# A helical minibinder against a reactive intermediate/imine deaminase

Target, a reactive intermediate/imine deaminase from Actinomycetes: MEKLTSNELPRPAGPYSHVVVANGFAFTAGFGPHDPVTGELPDGIEAQTEAVIRNVERALAAVNLDLSSVVKVTAHLADLADFAAYNRVYERMFPAPYPVRTTVGSQLSGFLVEIDVVAALPQ

Starting binder, 86 residues: QSLADRIRERAQEVAEDFRERREERRERGGDEEDEEEDAEEFRDRAARLFAFAERLAEELEDAEDAEEVLDVVERHQHRVFWLLGQ

In silico complex, binder last:
Amino acid sequence: MEKLTSNELPRPAGPYSHVVVANGFAFTAGFGPHDPVTGELPDGIEAQTEAVIRNVERALAAVNLDLSSVVKVTAHLADLADFAAYNRVYERMFPAPYPVRTTVGSQLSGFLVEIDVVAALPQ
Amino acid sequence: QSLADRIRERAQEVAEDFRERREERRERGGDEEDEEEDAEEFRDRAARLFAFAERLAEELEDAEDAEEVLDVVERHQHRVFWLLGQ
Repeated sequence: MEKLTSNELPRPAGPYSHVVVANGFAFTAGFGPHDPVTGELPDGIEAQTEAVIRNVERALAAVNLDLSSVVKVTAHLADLADFAAYNRVYERMFPAPYPVRTTVGSQLSGFLVEIDVVAALPQ
Repeated sequence: QSLADRIRERAQEVAEDFRERREERRERGGDEEDEEEDAEEFRDRAARLFAFAERLAEELEDAEDAEEVLDVVERHQHRVFWLLGQ
């Protein structure tokens, strides 16, 4: 079992890892849409969904994976009315065939979307 | 360590992490023009990070009680949580 941080993200400020590798899977932390240097948020759910997915990509880079390796996505939306807009960006950025997915409404601390993923390492 | 001190320290850590990443790219032989554009972009982003961190730290230092601290956190909540623990 390997617990990692990504060179493309700032060190975690709390007691967590960016990625944990176990039993042929990589599990990421949850990421919001914050700029990895400034913490700034882009405006609106579409830009924030893209920013979140890019932060997930930065985490997967720690294990030399990309979005094509993702098998499971958990997404949290501050407002489920945003689902269609979130889903448009999701469909554009994730390659088919798609991972399994759960999308839920959640109380988020001032941003619109948070995502964590599970990816499969190559055999 | 005060919350304001933690915020300033964390901003320095974030900037140091990315400065080290840029140095590693330079050592691997990056394009000179790309290095100049990257350096300017990094300086701008680091300046925005430090300006926010200092403003936030000053607001926290000016807070006289727990209620005022909570007000500061609520006004900046997404970046406070990002900076300190998420």

The site spanned three stretches of target loop: Thr5 to Gly14, His34 to Leu41, and Ser109 to Phe111. Binder helix 1 lay along the first, helix 2 met the second, and helix 3 bridged the second and third. All structures and binding effects described here were predicted by computation, not measured in a laboratory.

## The two edges of the site

Trial 1 changed arginine 10 to leucine in helix 1 of the starting design, and the predicted affinity was severely compromised. The arginine had hydrogen-bonded to the backbone of target Arg11 and rested against target Ala13. No reliable complex emerged, perhaps because a leucine side chain cannot donate that bond.

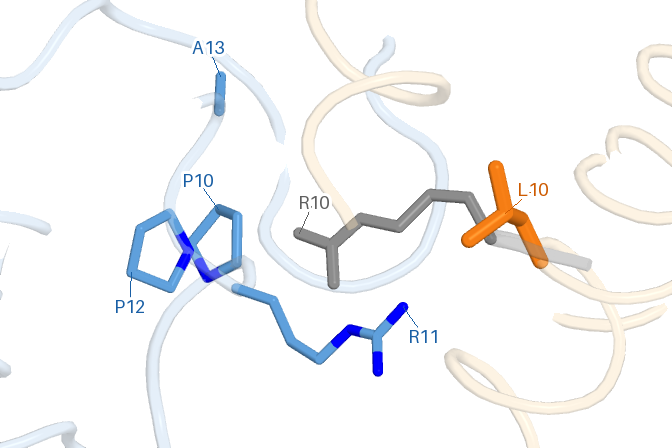
Arginine 10 to leucine near target Pro10 to Ala13, with the old side chain gray, the new one orange and target residues blue. Only one of the repeated predictions is pictured each time, with dashes for its possible hydrogen bonds; a bond that most other predictions lack is treated as absent in the text.

Trial 2, phenylalanine 81 to alanine in helix 3, pushed predicted binding upward. The ring had leaned on target Ser109, which alanine only grazed. Binder Asp17 gained contact with target Pro10, while binder Gln77 and His78 each lost a contact around target Ser109 and Gly110. A bulky ring may have suited this small polar residue poorly. Ala81 was carried forward.

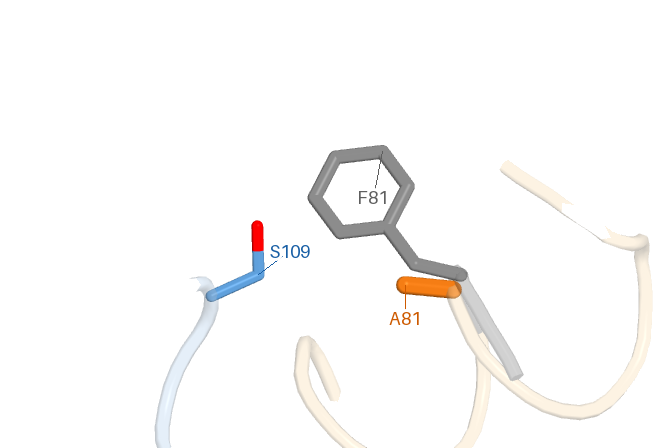
Phenylalanine 81 to alanine beside target Ser109.

## Polar contacts across the three helices

Trial 3 changed aspartate 17, arginine 45 and histidine 78 all to tyrosine, which greatly impaired predicted binding relative to the best design so far. Binder Asp17 had formed a salt bridge with target Arg11, and binder Arg45 another with target Asp35. Binder His78 had sat against target Leu41 and Gly110. The variant could not be placed reliably. Losing both charge pairs was a plausible cause, though no change was isolated.

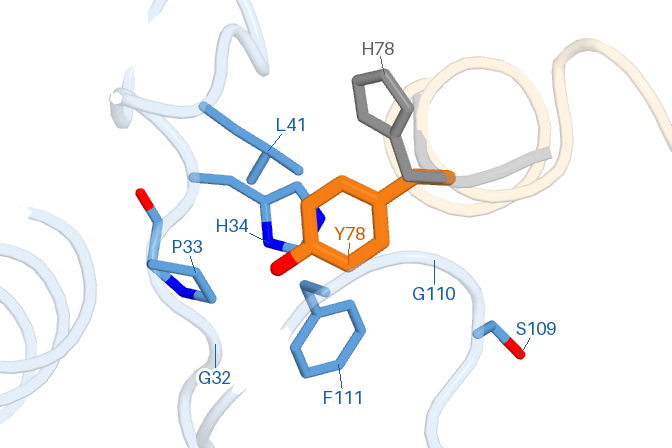
Histidine 78 to tyrosine, overlaid on the earlier pose, near target His34, Leu41 and Ser109 to Phe111.

Trial 4 combined arginine 45 to lysine, leucine 49 to valine and glutamine 77 to glutamate, giving a much weaker predicted affinity. Binder Leu49 had brushed target Val37 and Thr38, and binder Gln77 had touched target Ser109. Although lysine preserved the charge facing target Asp35, no dependable binding mode appeared, and the three effects could not be separated.

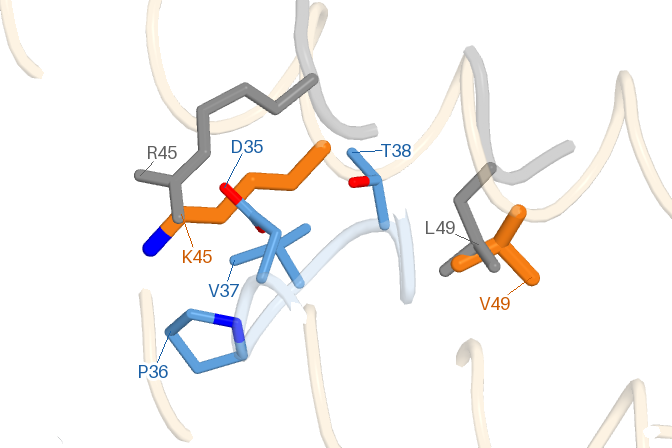
Arginine 45 to lysine and leucine 49 to valine, overlaid on the earlier pose, near target Asp35 to Thr38.

In trial 5, arginine 10 to glutamine, valine 14 to arginine and histidine 78 to asparagine pushed predicted binding downward. Binder Asn78 kept the histidine's contacts, but Gln10 let go of the target. Val14 had nestled against target Pro10 and Val37, whereas Arg14 only skimmed the first loop. Binder Phe18 and Trp82 also lost contacts with target prolines. The pattern suggested that helix 1 had loosened.

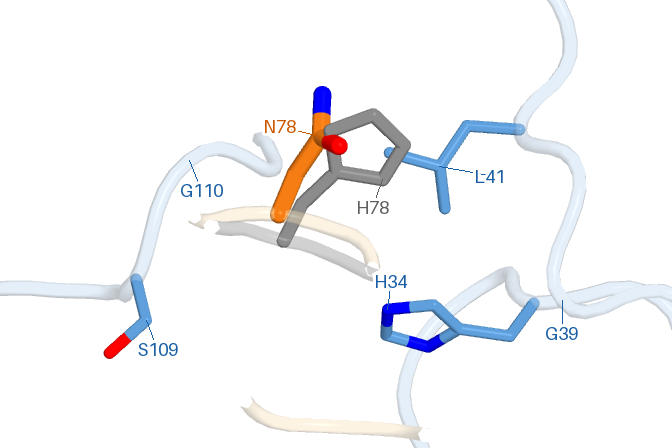
Histidine 78 to asparagine among target His34, Gly39, Leu41, Ser109 and Gly110.

## Helix 3 and the target's middle loop

Trial 6, tryptophan 82 to tyrosine, sharply impaired predicted binding. The broad indole had covered target His34 and Pro36 through Gly39, and the variant found no trustworthy placement. With the rest of helix 3 as it stood, the smaller ring apparently could not replace that coverage.

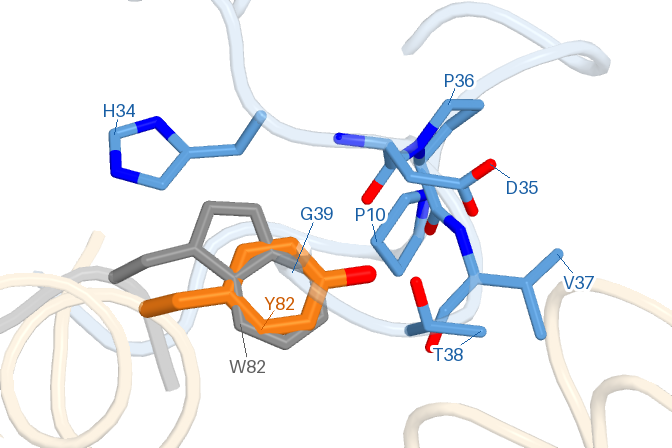
Tryptophan 82 to tyrosine, overlaid on the earlier pose, near target Pro10 and His34 to Gly39.

Trial 7 introduced alanine 46 to aspartate, glutamine 77 to glutamate and tryptophan 82 to phenylalanine, and the computed affinity was badly compromised. The complex was too uncertain to read. Besides shrinking the ring, these changes put negative charge where the binder had met nonpolar target Val37 and neutral target Ser109. Any of them could have contributed.

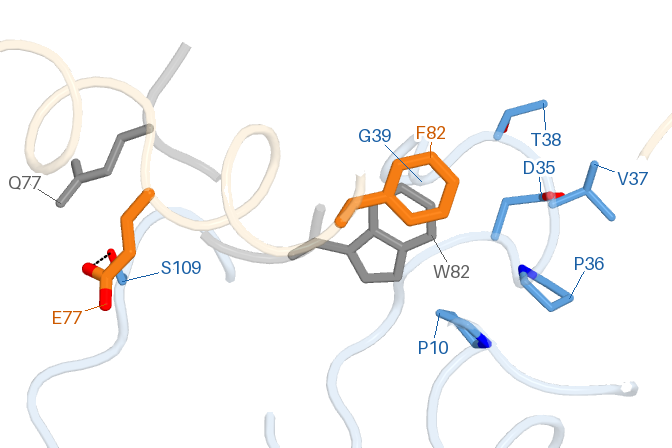
Tryptophan 82 to phenylalanine and glutamine 77 to glutamate near target Pro10, Asp35 to Gly39 and Ser109.

In trial 8, glycine 30 to alanine, histidine 78 to serine and tryptophan 82 to tyrosine moved predicted binding upward. Binder Ser78 gave up target Leu41 but hydrogen-bonded to target His34 and the Ser109 backbone. Binder Tyr82 lay against target His34, Pro36 and Gly39 and hydrogen-bonded to the Pro36 backbone. Binder Phe42 reached target Val37 as binder Val14 left it, while Ala30, in a binder loop, made no lasting contact.

Tyrosine alone had fared badly, so its effect depended on the accompanying changes. Perhaps the small serine let helix 3 settle where both hydroxyls could find partners. All three changes were carried forward.

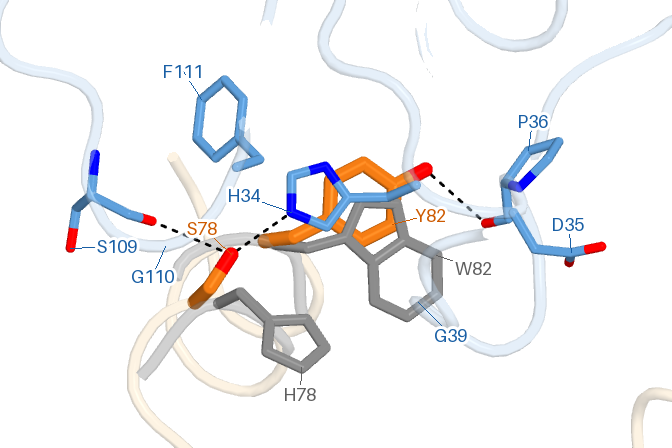
Tryptophan 82 to tyrosine and histidine 78 to serine near target His34, Pro36, Gly39 and Ser109.

## Helices 1 and 2 around target Pro10 and Val37

Trial 9 made valine 14 to isoleucine, glutamate 27 to arginine and glutamate 37 to alanine, which strongly impaired predicted binding. Binder Ile14 kept target Pro10 and added target Val37, while the other two positions stayed off the target. However, binder Phe42 lost target Val37, and binder Glu20 lost a salt bridge to target Arg11. The added nonpolar contact may have displaced more useful ones.

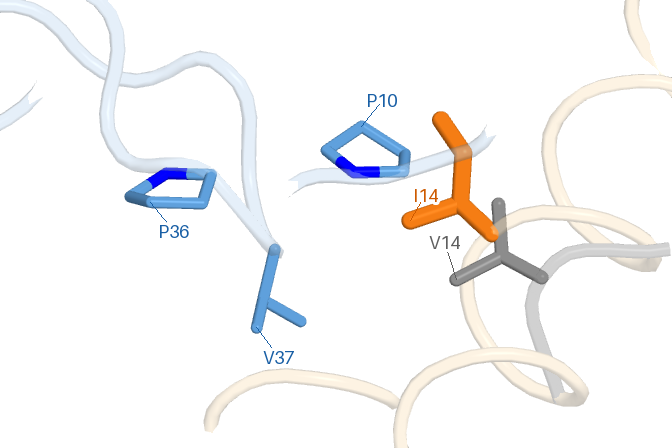
Valine 14 to isoleucine near target Pro10, Pro36 and Val37.

Trial 10 joined glutamine 12 to glycine, valine 14 to isoleucine and arginine 45 to lysine, for a far poorer predicted affinity. No credible complex formed. Binder Gln12 had not engaged the target, but glycine could have destabilized helix 1, while the other changes altered side chains touching target Pro10 and Asp35.

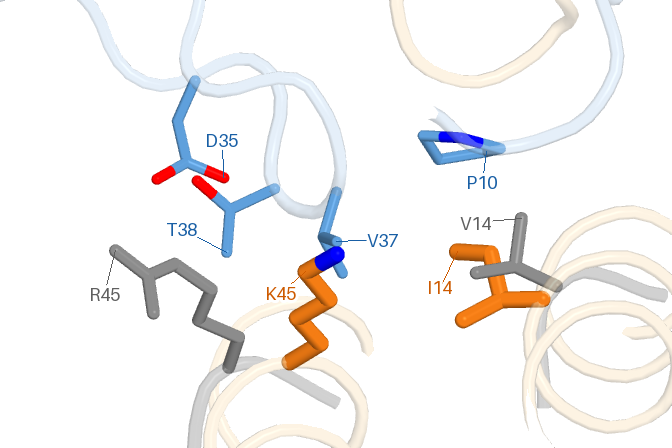
Arginine 45 to lysine and valine 14 to isoleucine, overlaid on the earlier pose, near target Pro10, Asp35, Val37 and Thr38.

Trial 11, valine 14 to isoleucine alone, drove predicted binding steeply downward. Valine had sat against target Pro10, and one extra carbon left the binder without a reliable placement. This suggested a tight fit there, and the change could have accounted for much of the loss in the previous two trials.

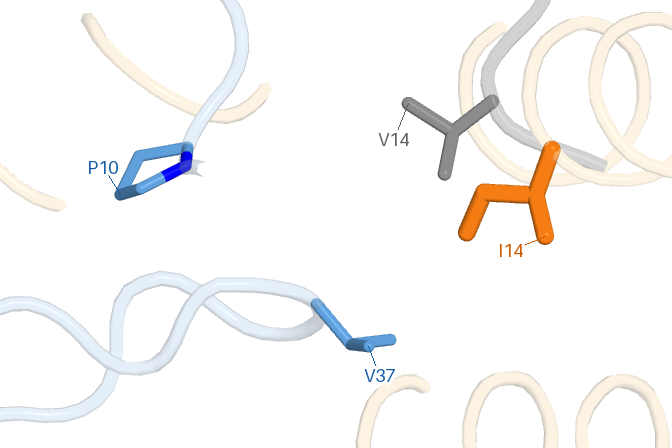
Valine 14 to isoleucine beside target Pro10 and Val37.

In trial 12, glutamine 12 to glycine, arginine 45 to lysine and alanine 46 to methionine severely impaired predicted binding. Binder Arg45 had paired with target Asp35 and lain along target Val37 and Thr38, with binder Ala46 at the fringe of that patch. The variant's position was unresolved, so no single change could be blamed.

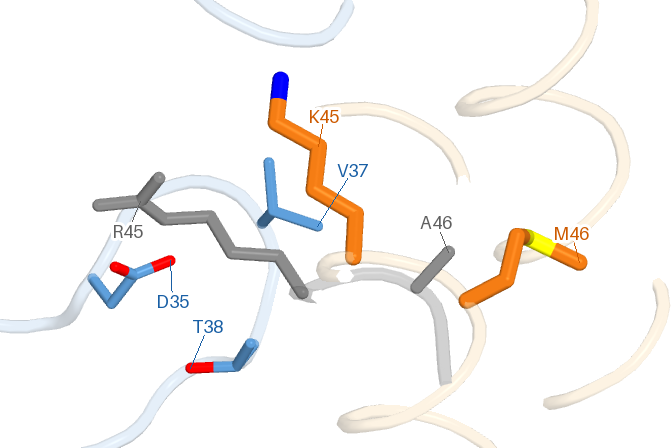
Arginine 45 to lysine and alanine 46 to methionine, overlaid on the earlier pose, near target Asp35, Val37 and Thr38.

## The body of helix 2

Trial 13, glutamate 54 to aspartate, gave a reduced predicted affinity. Neither side chain engaged the target, yet binder Glu20 lost its salt bridge and binder Phe42 its contact, while helix 1 gained others. The effect was presumably indirect, and the contacts did not reveal its cause.

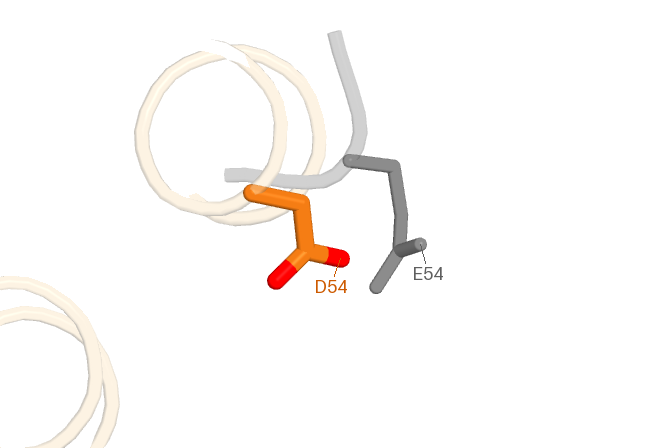
Glutamate 54 to aspartate, with no target residue close enough to show.

Trial 14, alanine 46 to glycine, pushed predicted binding far downward. Both residues only brushed target Val37, and binder Phe18 even gained contact there. Glycine's poor helix propensity, just beside binder Arg45, offered a likelier explanation than the contacts did.

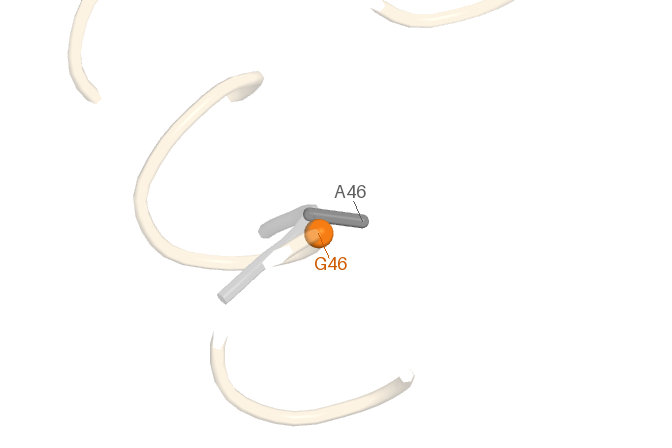
Alanine 46 to glycine, with no target residue near enough to appear.

Trial 15 introduced aspartate 44 to glutamate, alanine 46 to methionine and glutamate 54 to aspartate, which improved predicted binding. Binder Met46 still only grazed target Val37, and the two acids stayed clear of the target. Binder Arg48 shifted its contact from target Thr38 to Glu40. Glutamate generally favors helices more than aspartate does, so Glu44 may have helped, but no change was shown to be responsible, and Asp54 alone had been unfavorable. All three were carried forward.

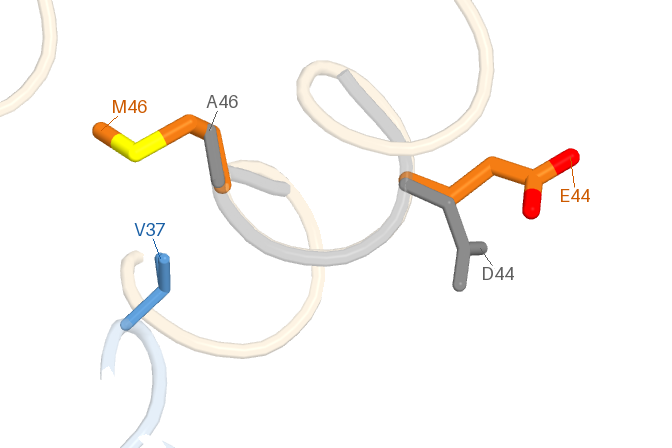
Alanine 46 to methionine and aspartate 44 to glutamate, with target Val37.

## The end of helix 3 and the charge pairs

Trial 16 changed serine 78 to asparagine, arginine 79 to glutamate and leucine 84 to lysine, and the predicted affinity was heavily compromised. Binder Ser78 had made two hydrogen bonds, and binder Leu84 had skimmed target Ala13. Binder Arg79 had bonded to the backbone of target Thr38 and lain beside target Gly39 and Glu40. No dependable complex emerged, and repulsion between the new glutamate and target Glu40 was one possible reason.

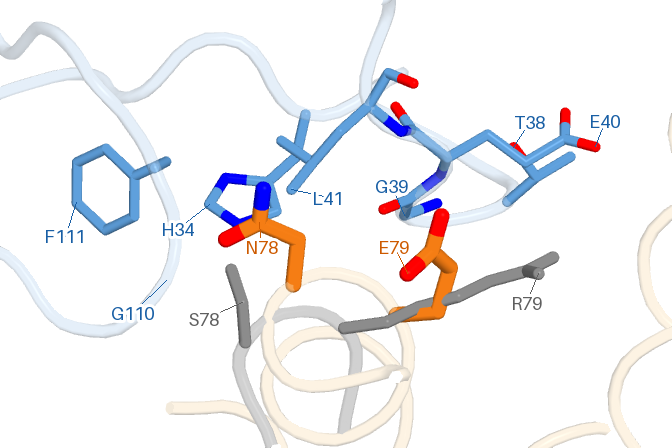
Arginine 79 to glutamate and serine 78 to asparagine, overlaid on the earlier pose, near target His34, Thr38 to Leu41 and Gly110.

In trial 17, valine 14 to leucine, leucine 83 to methionine and leucine 84 to methionine sent predicted binding sharply downward. Binder Leu83 had rested on target Gly39. All three side chains stayed nonpolar, yet the placement became unreliable. Crowding at target Pro10 would fit the isoleucine result, though the methionines could also have mattered.

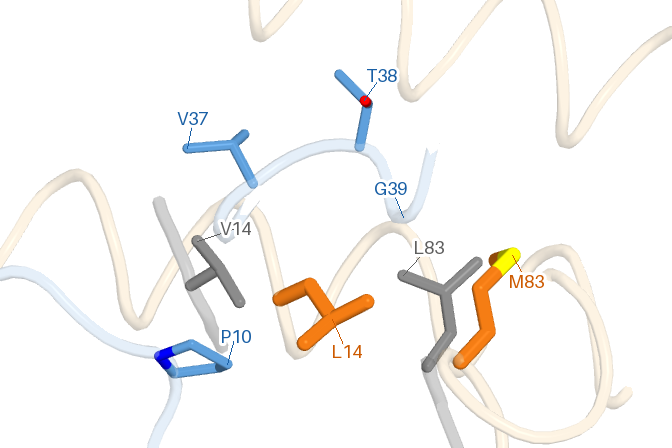
Leucine 83 to methionine and valine 14 to leucine near target Pro10 and Val37 to Gly39.

Trial 18, arginine 45 to lysine alone, greatly impaired predicted binding. Lysine kept the salt bridge to target Asp35 and the contacts with target Val37 and Thr38. Elsewhere, binder Phe42 lost target Val37 and binder Ser78 lost its bond to target His34, although helix 1 gained contacts. Arginine's flat, branched tip may have set a geometry that charge alone could not, consistent with the earlier Lys45 variants.

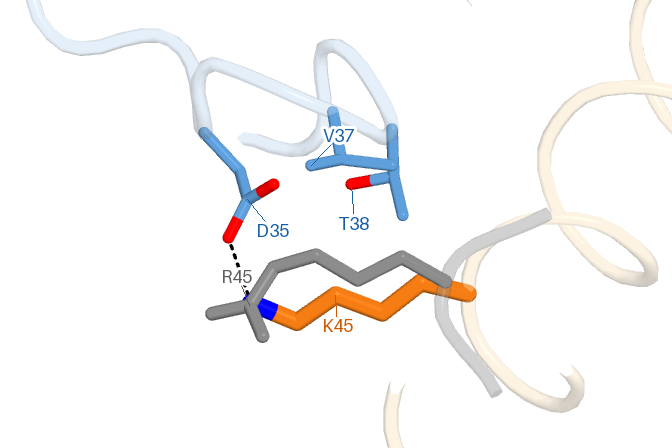
Arginine 45 to lysine beside target Asp35, Val37 and Thr38.

Trial 19, glutamate 20 to glutamine, gave a much lower predicted affinity. The neutral amide lost the salt bridge to target Arg11 and found no other partner, and the same binder Phe42 and Ser78 contacts disappeared. Since glutamine is close to glutamate in size, the negative charge was probably what mattered.

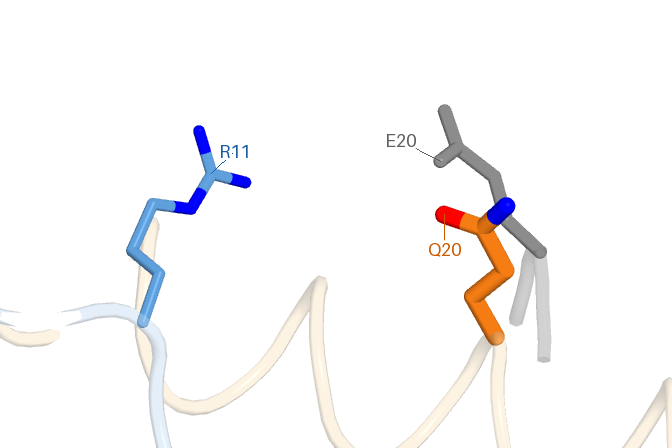
Glutamate 20 to glutamine beside target Arg11.

## What this target wants from a binder

The best design overall came from trial 15. It carried Ala30, Glu44, Met46, Asp54, Ser78, Tyr82 and Ala81, and was predicted to bind far better than the start, with a confidently modelled interface.

Final binder: QSLADRIRERAQEVAEDFRERREERRERGADEEDEEEDAEEFRERMARLFAFADRLAEELEDAEDAEEVLDVVERHQSRVAYLLGQ

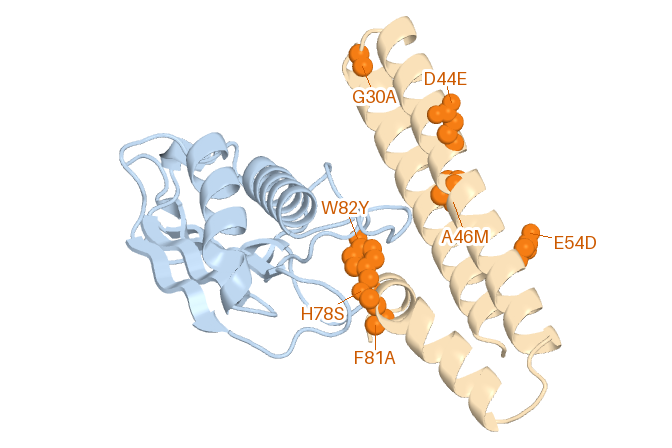
The final complex, with the target pale blue, the binder pale orange and side chains that differ from the start as orange spheres.

Along the target's first loop, the predictions favored binder Arg10 bonding to the backbone, a compact Val14 against target Pro10, and acids at binder positions 17 and 20 around target Arg11. Binder Arg21 added backbone hydrogen bonds, despite lying near that positive charge.

At the middle loop, they favored arginine specifically at binder position 45, facing target Asp35. Binder Phe42 covered target Val37, binder Arg48 and Arg79 flanked target Glu40, and binder Leu83 met target Gly39, though none of these four was tested alone. Helix 3 did best with a small Ala81 near target Ser109 and with Ser78 and Tyr82 together, their hydroxyls able to bond to the target's loops.

The predictions argued against enlarging binder position 14, neutralizing Glu20, putting leucine at 10 or glycine at 46, and introducing Tyr82 without its accompanying changes. Even swaps that preserved charge or added contacts could lower predicted binding.